# Designing a minibinder for an RNase H family protein

The target is an RNase H family protein from Bacillota, or possibly one domain of it.

Target sequence: MKFYTDGSRINGKEGFIIGWSAVCELGVLASSSQIGGSNINAEIFAIRDLLKYLTNKRVKILDNETEVEIVTDSLTSIQIINGYLKDPLSFDLSESINYVTADKISDYIKELNERNIEVKFKHVRGHGKDSSMEKEDIWGNLFADYVATYESQKLRDSLS

Starting binder sequence: QFLSTEEKFIDLYADFLINRYGGRFADRKEEIKEELEKVHEEAIKEGLTAEEVFQKADDFVDSL

Backbone model:
Amino acid sequence: MKFYTDGSRINGKEGFIIGWSAVCELGVLASSSQIGGSNINAEIFAIRDLLKYLTNKRVKILDNETEVEIVTDSLTSIQIINGYLKDPLSFDLSESINYVTADKISDYIKELNERNIEVKFKHVRGHGKDSSMEKEDIWGNLFADYVATYESQKLRDSLS
Amino acid sequence: QFLSTEEKFIDLYADFLINRYGGRFADRKEEIKEELEKVHEEAIKEGLTAEEVFQKADDFVDSL
């Protein structure tokens, strides 16, 4: 089953505001925002919150599924997660929230693997810039991006 | 009868925009979907950013 994640960072009065989302063809599965953070924080938090949602024992969306495909425009997030999965001891968790987040993601992936569900990542170029992209991935990524941007804008507006 | 996954995402996006304005333009959902497709074609052709795409979509709904 395909899932689309994205992050957003905008300027606020007191610094950056980030928002993130996870969506599928059934709708928005997770979305949130926070004061402060980087673009990479937003991207990797989206993946964390998707996998947190999917591992919840009350969630039935993966019934009869053997695969989770996470479609993201964040190559850096994929590289951090895959690097952590390959050699977690090479990462100092105190150096970055991205590494703490990759550790949580690795735990969710292991839980899904114990349920015979494989997790895959697919990198896409955002904004439909790759004419070889499937139309579903273009629109899935656009919707995730819109929801993530809306979350960051909503938080910014609430501070004014 | 059958919606493609692309059509499902366009439908979700239109519903999200409608809900942002309190459901006020629910009877104009097909116009919003057509505009989303046009903005997307423009984004490919002109290399628009995500923010530019969202601003164009929001401006359209706001003009209704």

Every structure and every change in binding described here is predicted rather than measured.

## 1. F9S+F16P

Is F9S+F16P predicted to give the target a stronger partner than the starting design? No, a weaker one. In the binder's first helix, Phe9 nestles among target Tyr4, Cys24, Glu25, Trp139, Gly140 and Phe143, while Phe16 lies against Phe143, Tyr146, Val147 and Tyr150. The variant cannot be placed reliably on the target. Losing the rings probably matters, and proline may also distort the helix, but these effects cannot be separated.

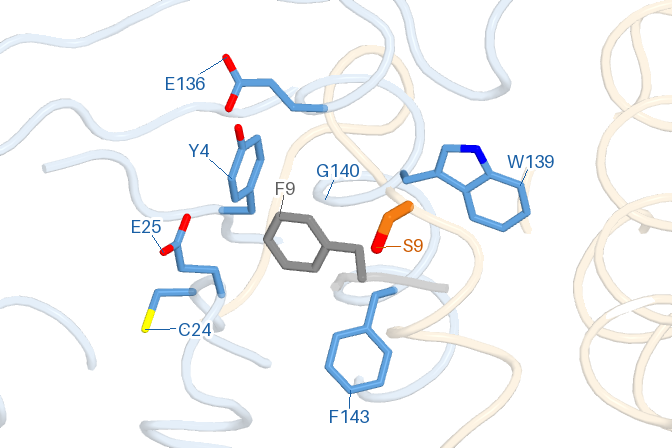
F9S laid onto the starting design's pose, with the old side chain in gray, the new one in orange, and target residues including Tyr4, Trp139 and Phe143 in blue. These views use one predicted model apiece and draw its polar contacts as dashes; a bond that most other predictions lack is treated as absent in the text.

## 2. K38E+H40L+A50K

Does the K38E+H40L+A50K variant enhance predicted binding? Yes, it does, and it becomes the running best. In the binder's third helix, Ala50 contacts only target His127. Lys50 reaches further, forming salt bridges with Asp6, Asp73 and Asp145 and hydrogen bonds to Asn141 and the Gly126 backbone.

In the second helix, Leu40 keeps histidine's contact with target Trp139, and position 38 makes no lasting contact either way. A positive charge in the acidic cluster is the likeliest source of the gain, although A50K is not tested alone.

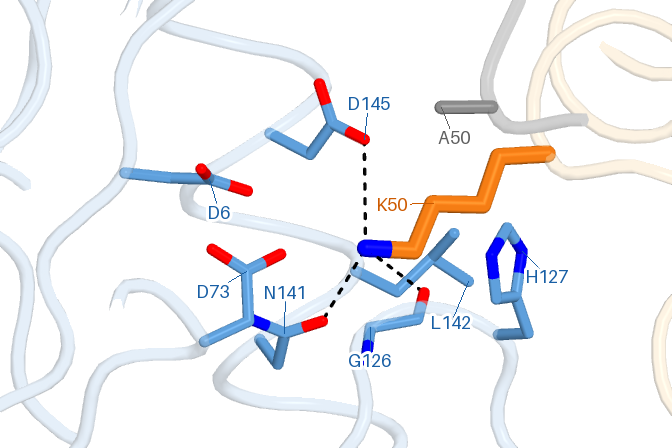
A50K with target Asp6, Asp73, His127, Asn141 and Asp145.

## 3. L12F

Does the L12F variant gain or lose predicted affinity compared with the running best? It loses affinity. Binder Leu12, in the first helix, fits between target Phe143 and the stretch from Glu25 to Gly27. Phenylalanine is also hydrophobic, yet no dependable complex emerges with it. Its larger, rigid ring may be hard to accommodate there.

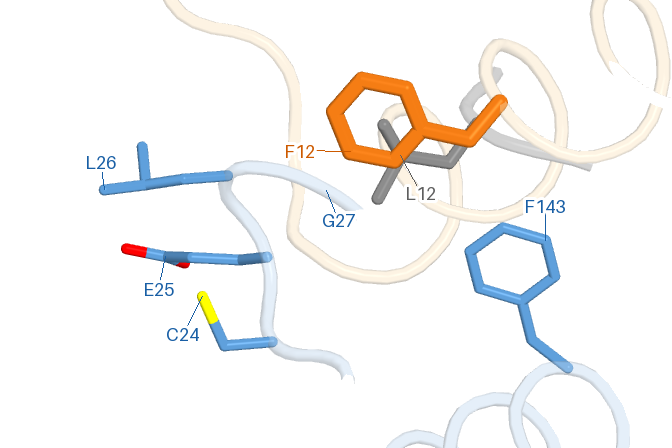
L12F beside target Glu25, Leu26, Gly27 and Phe143.

## 4. I10K+R20Y+K50F

Would you expect I10K+R20Y+K50F to make a stronger partner than the running best? No, the prediction is a far weaker one. Binder Ile10 rests on target Trp139, Arg20 hydrogen-bonds to Tyr146, and Lys50 pairs with the aspartates. The variant, whose placement is uncertain, puts charge at a hydrophobic contact and removes it from an acidic site. Any of the substitutions could contribute.

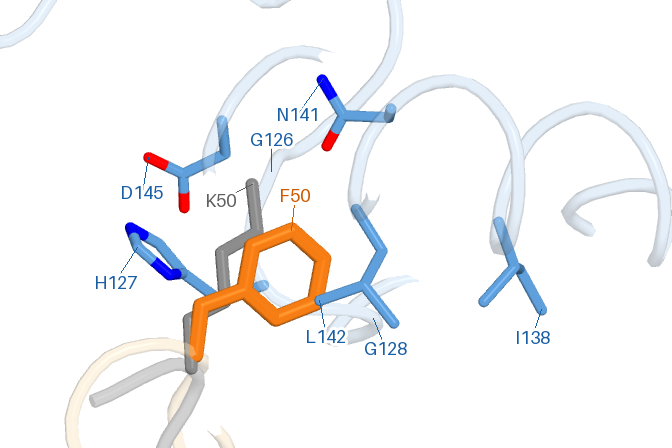
K50F near target His127, Asn141, Leu142 and Asp145.

## 5. F9V+K50Q

Does F9V+K50Q enhance modelled binding to the target? No, it greatly reduces it, and no convincing bound arrangement is found. Valine is probably too short to fill binder Phe9's space between target Tyr4 and Trp139, and it is less suited to a helix. Neutral glutamine can form hydrogen bonds but cannot replace Lys50's salt bridges. Either substitution, or both, may be responsible.

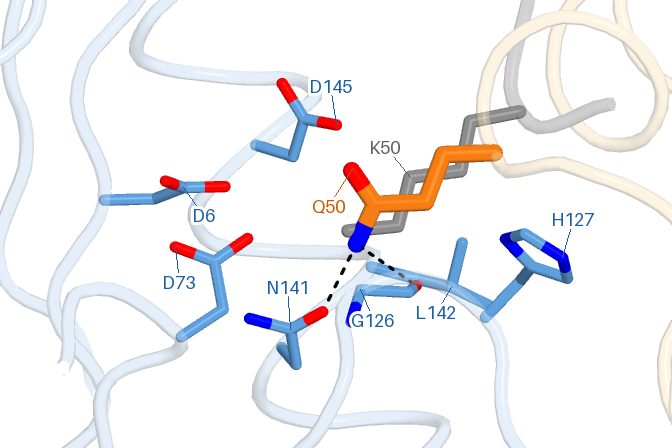
K50Q with target Asp6, Asp73, Asn141 and Asp145.

## 6. E6R+L36K+K50R

Is affinity predicted to rise or fall with E6R+L36K+K50R? It falls steeply, and the complex becomes uncertain. Binder Glu6 lies against target Lys135 and hydrogen-bonds to Trp139, so arginine there may be repelled by the lysine. Binder Leu36 only grazes Trp139, but a charge there could disturb the binder's own fold. Arg50 stays positive, though its broader tip may fit the aspartates poorly. The variant isolates none of these possibilities.

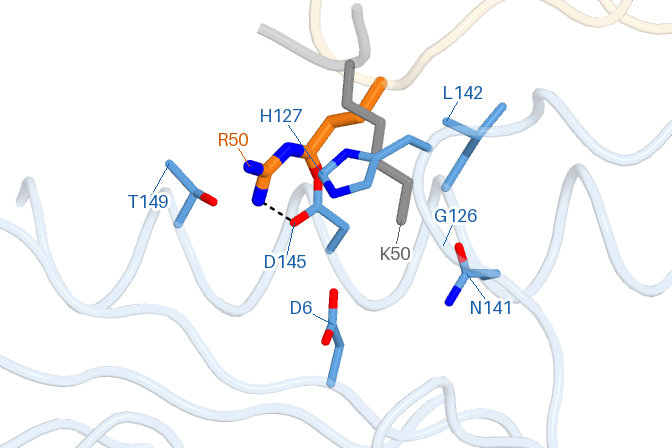
K50R near target Asp6, His127, Asn141 and Asp145.

## 7. R20V

Does R20V give the target a stronger predicted partner? No, a much weaker one. Binder Arg20, late in the first helix, hydrogen-bonds to target Tyr146 and leans against Tyr150. With valine, the binder has no well-defined position on the target. Arginine's reach and polar tip seem important, and valine's branching may also destabilize the helix.

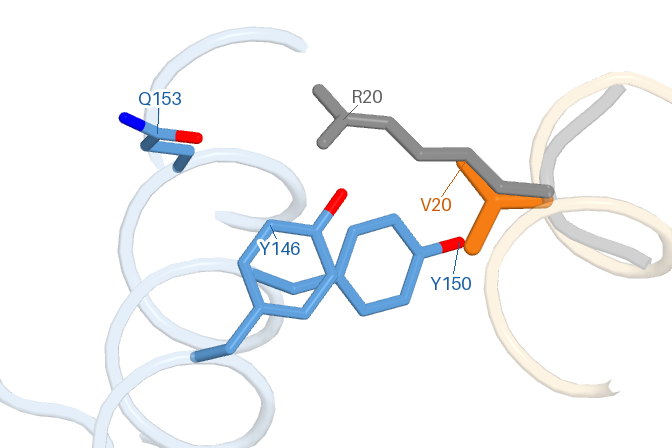
R20V with target Tyr146, Tyr150 and Gln153.

## 8. L17A

Does the L17A variant enhance computed binding? No, it reduces binding. Leu17 in the binder's first helix touches target Tyr146, and trimming it to alanine leaves the bound structure in doubt. A methyl group probably cannot cover the tyrosine ring as leucine does, which suggests that even a modest hydrophobic contact is worth keeping.

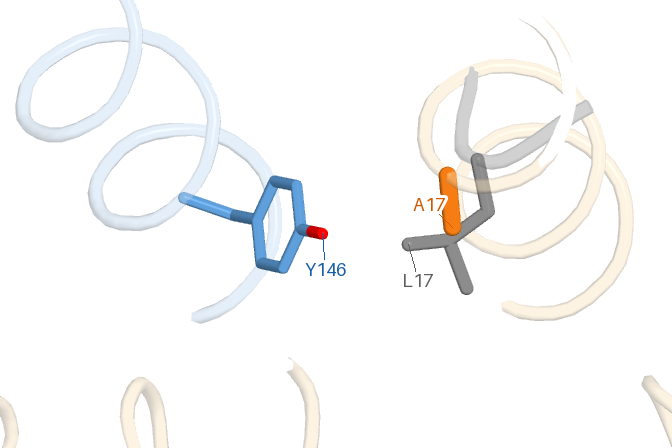
L17A beside target Tyr146.

## 9. Y13F

Does Y13F gain or lose predicted affinity against the running best? It gains affinity and is carried forward. Binder Tyr13, midway along the first helix, meets target Leu142, Phe143 and Tyr146. Phe13 keeps those neighbors and adds Trp139. Only a hydroxyl is removed, so the ring probably settles better into this hydrophobic patch without a polar group to bury.

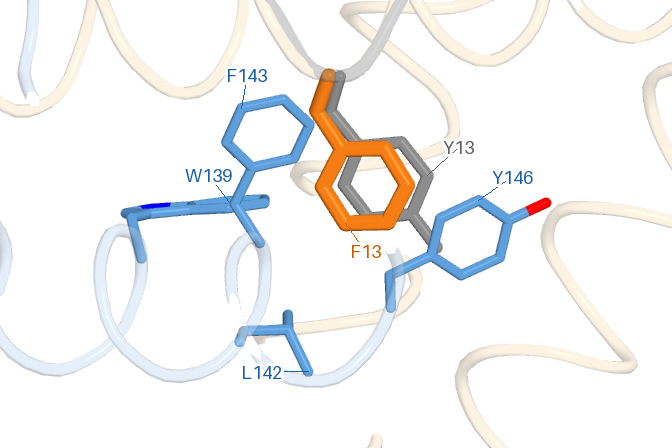
Y13F among target Trp139, Leu142, Phe143 and Tyr146.

## 10. I10W+F13W+K50N

Is I10W+F13W+K50N a stronger partner in the prediction? No, a far weaker one. Binder Trp10 still touches target Trp139, but Trp13 loses that contact. Asn50 hydrogen-bonds to target Asp145 and gives up all of lysine's salt bridges. Hydrogen bonds from binder Thr5 to target Glu25 and from Glu6 to Trp139 also disappear, although Glu6 gains a salt bridge with Lys135. The lost charge is a plausible cause, as is the added bulk.

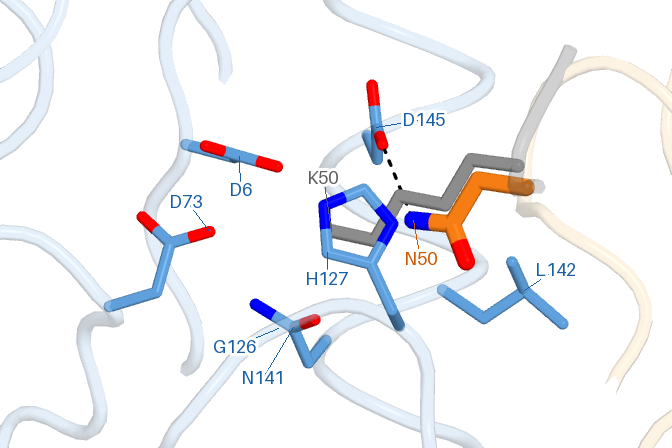
K50N with target Asp6, Asp73, Leu142 and Asp145.

## 11. L12K+F16L+D58E

Is L12K+F16L+D58E expected to enhance binding? No, it reduces predicted binding. Binder Lys12 loses leucine's contact with target Glu25. Leu16 still meets target Phe143 and Tyr146 but no longer reaches Val28, Val147 or Tyr150. Glu58 preserves the hydrogen bond to Tyr146. The reduced coverage by the first helix seems the likeliest explanation, despite some new contacts elsewhere.

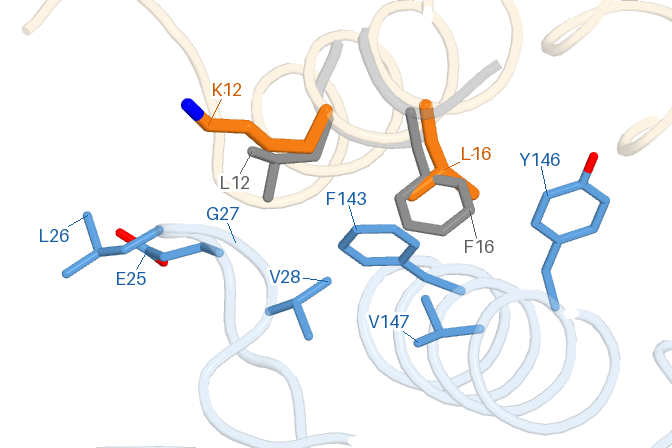
L12K+F16L with target Glu25, Val28, Phe143, Tyr146 and Val147.

## 12. I10A+L40W+F54V

Does I10A+L40W+F54V gain or lose modelled affinity? It loses affinity. Binder Ala10 hardly reaches target Trp139, and Val54 retains Tyr146 but loses phenylalanine's contacts with Leu142 and Asp145. Binder Trp40 stays on Trp139 and exchanges Ile138 for Leu142, while Phe13 and Leu36 lose touch with Leu142 and Trp139 respectively. Extra bulk in one place apparently fails to make up for smaller side chains elsewhere.

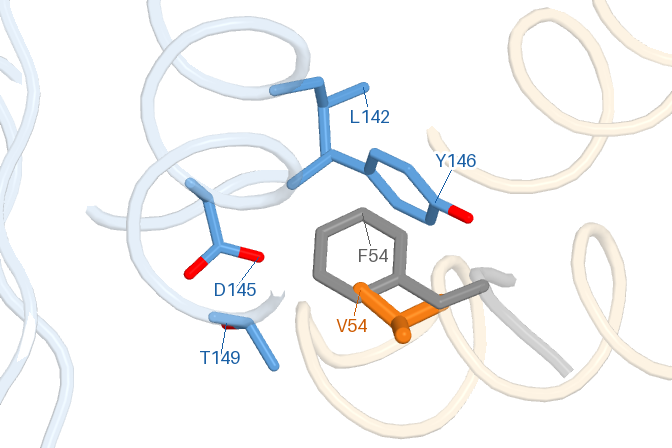
F54V near target Leu142, Asp145, Tyr146 and Thr149.

## 13. F9N

Would F9N be expected to give the target a stronger partner? No, it is predicted to be far weaker, with no trustworthy placement. Here binder Phe9 is replaced on its own. Its surroundings include the rings of target Tyr4, Trp139 and Phe143, where a small polar amide would probably shed water and get little in return.

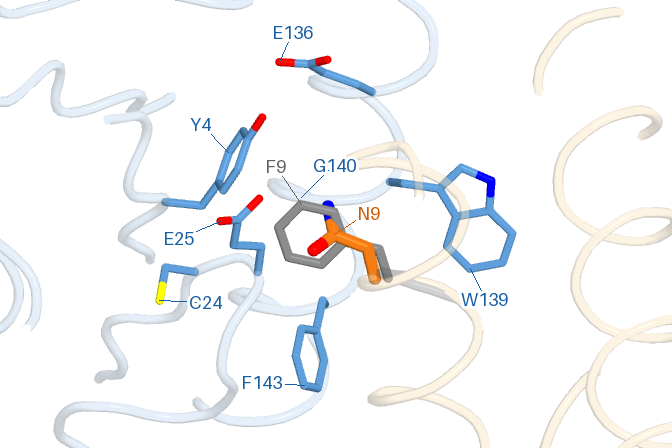
F9N among target Tyr4, Cys24, Trp139 and Phe143.

## 14. D58E

Does D58E by itself enhance predicted binding? Yes, it enhances binding and joins the running best. In the binder's third helix, Glu58 keeps aspartate's hydrogen bond to target Tyr146 and now also rests against that residue, probably thanks to the extra methylene. This suggests that the loss in variant 11 comes from L12K, F16L or both.

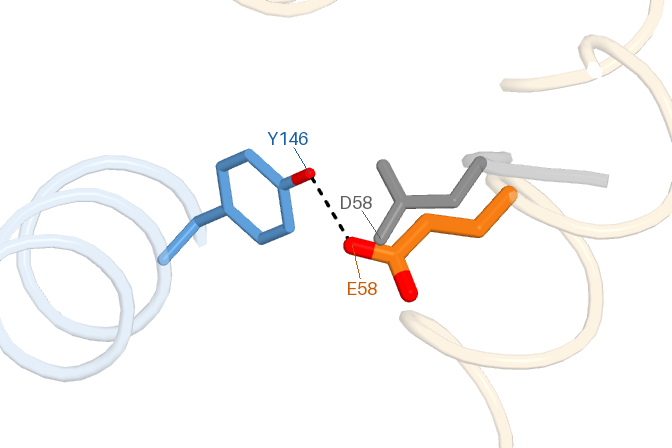
D58E beside target Tyr146.

## 15. E51K+V61L

Does computed affinity rise or fall with E51K+V61L? It rises, and both substitutions are kept. Neither position in the binder's third helix makes sustained contact with the target, before or after. Binder Lys50 picks up a contact with target Leu142, but the contacts do not clearly explain the gain. An indirect effect on the binder's fold or charge is possible.

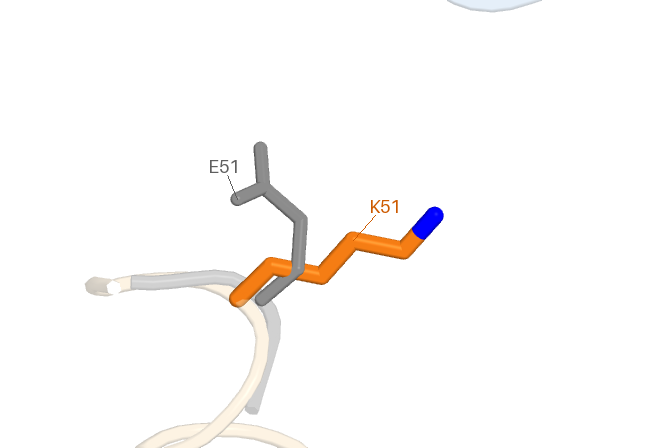
E51K, with no target residue close enough to be drawn.

## 16. F9Y+L36M

Is F9Y+L36M predicted to make a stronger partner than the running best? No, a much weaker one. Binder Tyr9 keeps phenylalanine's neighbors, adds target Glu136 and hydrogen-bonds to the Glu25 backbone, while Met36 stays against Trp139. However, binder Thr5 loses its hydrogen bond to Glu25, and Glu58 no longer lies against target Tyr146. These shifts hardly explain so large a drop. The hydroxyl may be costly to bury, though methionine could also contribute.

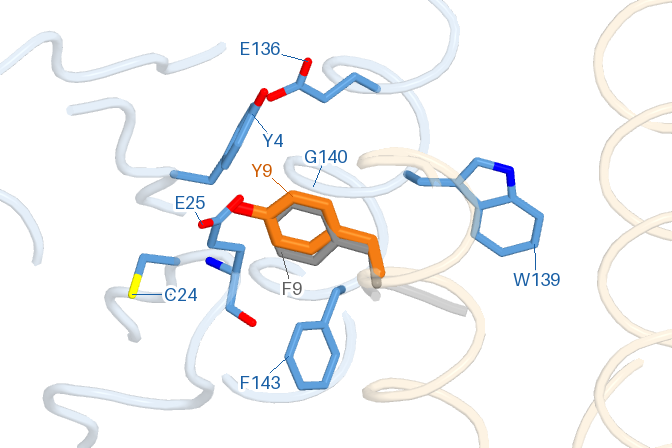
F9Y with target Tyr4, Glu25, Glu136 and Trp139.

## 17. F9L

Does the F9L variant enhance modelled binding? Yes, it does, and it becomes the running best. Binder Leu9 retains target Tyr4, Trp139 and Gly140, gives up Cys24, Glu25 and Phe143, and adds Glu136, which binder Glu6 now touches too. The site evidently does not require an aromatic ring. Leucine may supply enough hydrophobic bulk in a shape that fits more comfortably.

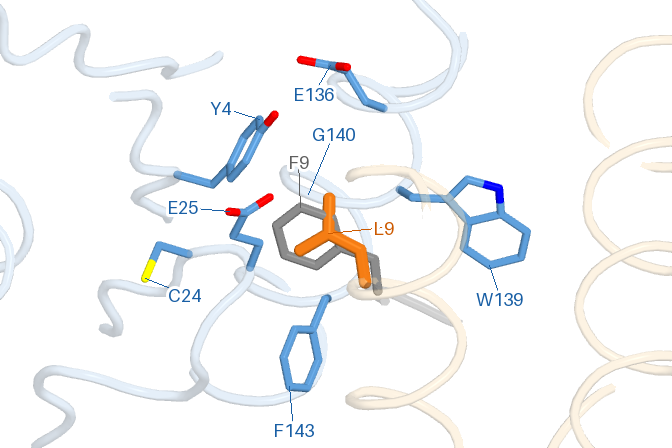
F9L among target Tyr4, Glu136, Trp139 and Gly140.

## 18. L17Y+F54I

Does L17Y+F54I gain or lose predicted affinity? It loses a great deal. Binder Tyr17 and Ile54 both still touch target Tyr146, but position 54 loses Leu142 and Asp145. Binder Lys50 also loses its salt bridge to Asp145, and the hydrogen bonds from Glu6 to target Trp139 and from Glu58 to Tyr146 disappear. Phe54's ring may help seat the third helix, although an effect of Tyr17 cannot be excluded.

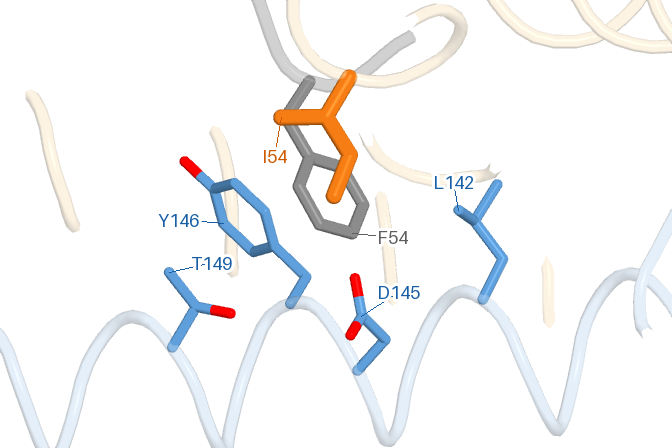
F54I near target Leu142, Asp145, Tyr146 and Thr149.

## What this target wants from a binder

The overall best is variant 17, which carries F9L+Y13F+K38E+H40L+A50K+E51K+D58E+V61L and is predicted to bind far better than the starting design.

Final binder sequence: QFLSTEEKLIDLFADFLINRYGGRFADRKEEIKEELEEVLEEAIKEGLTKKEVFQKAEDFLDSL

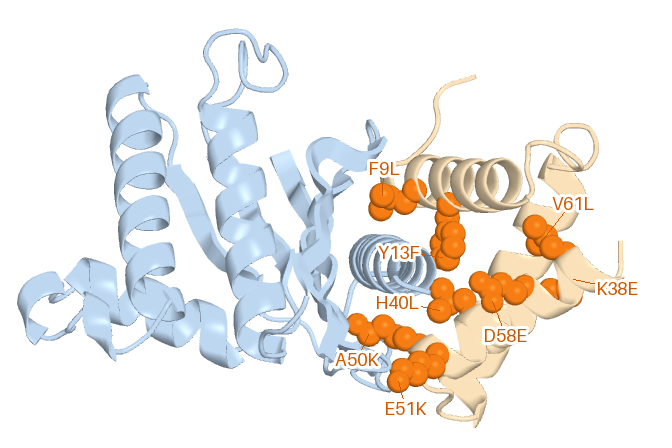
The final complex, with the target in pale blue, the binder in pale orange, and side chains that differ from the start as orange spheres.

The predictions favor a fitted hydrophobic face against the target helix that bears Trp139, Leu142, Phe143 and Tyr146. On the binder, single substitutions support leucine at positions 9, 12 and 17 and phenylalanine at 13. Combined substitutions suggest, less directly, keeping Ile10, Leu36, Leu40 and the broad rings of Phe16 and Phe54.

Around that face, they favor polar side chains with enough reach. Binder Lys50 meets target Asp6, Asp73 and Asp145, and every variant replacing it fares far worse, though each carries other substitutions too. Binder Arg20 and Glu58 both hydrogen-bond to target Tyr146 and lie against it. At the start of the first helix, Thr5 and Lys8 engage target Glu25, although neither is varied, and Glu6 hydrogen-bonds to Trp139.

The predictions disfavor polar groups at binder positions 9 and 13, a phenylalanine ring at 12, and short side chains at 17 and 20. They also suggest judging a side chain by its fit, since Leu9 gives up some of Phe9's contacts and still improves predicted binding.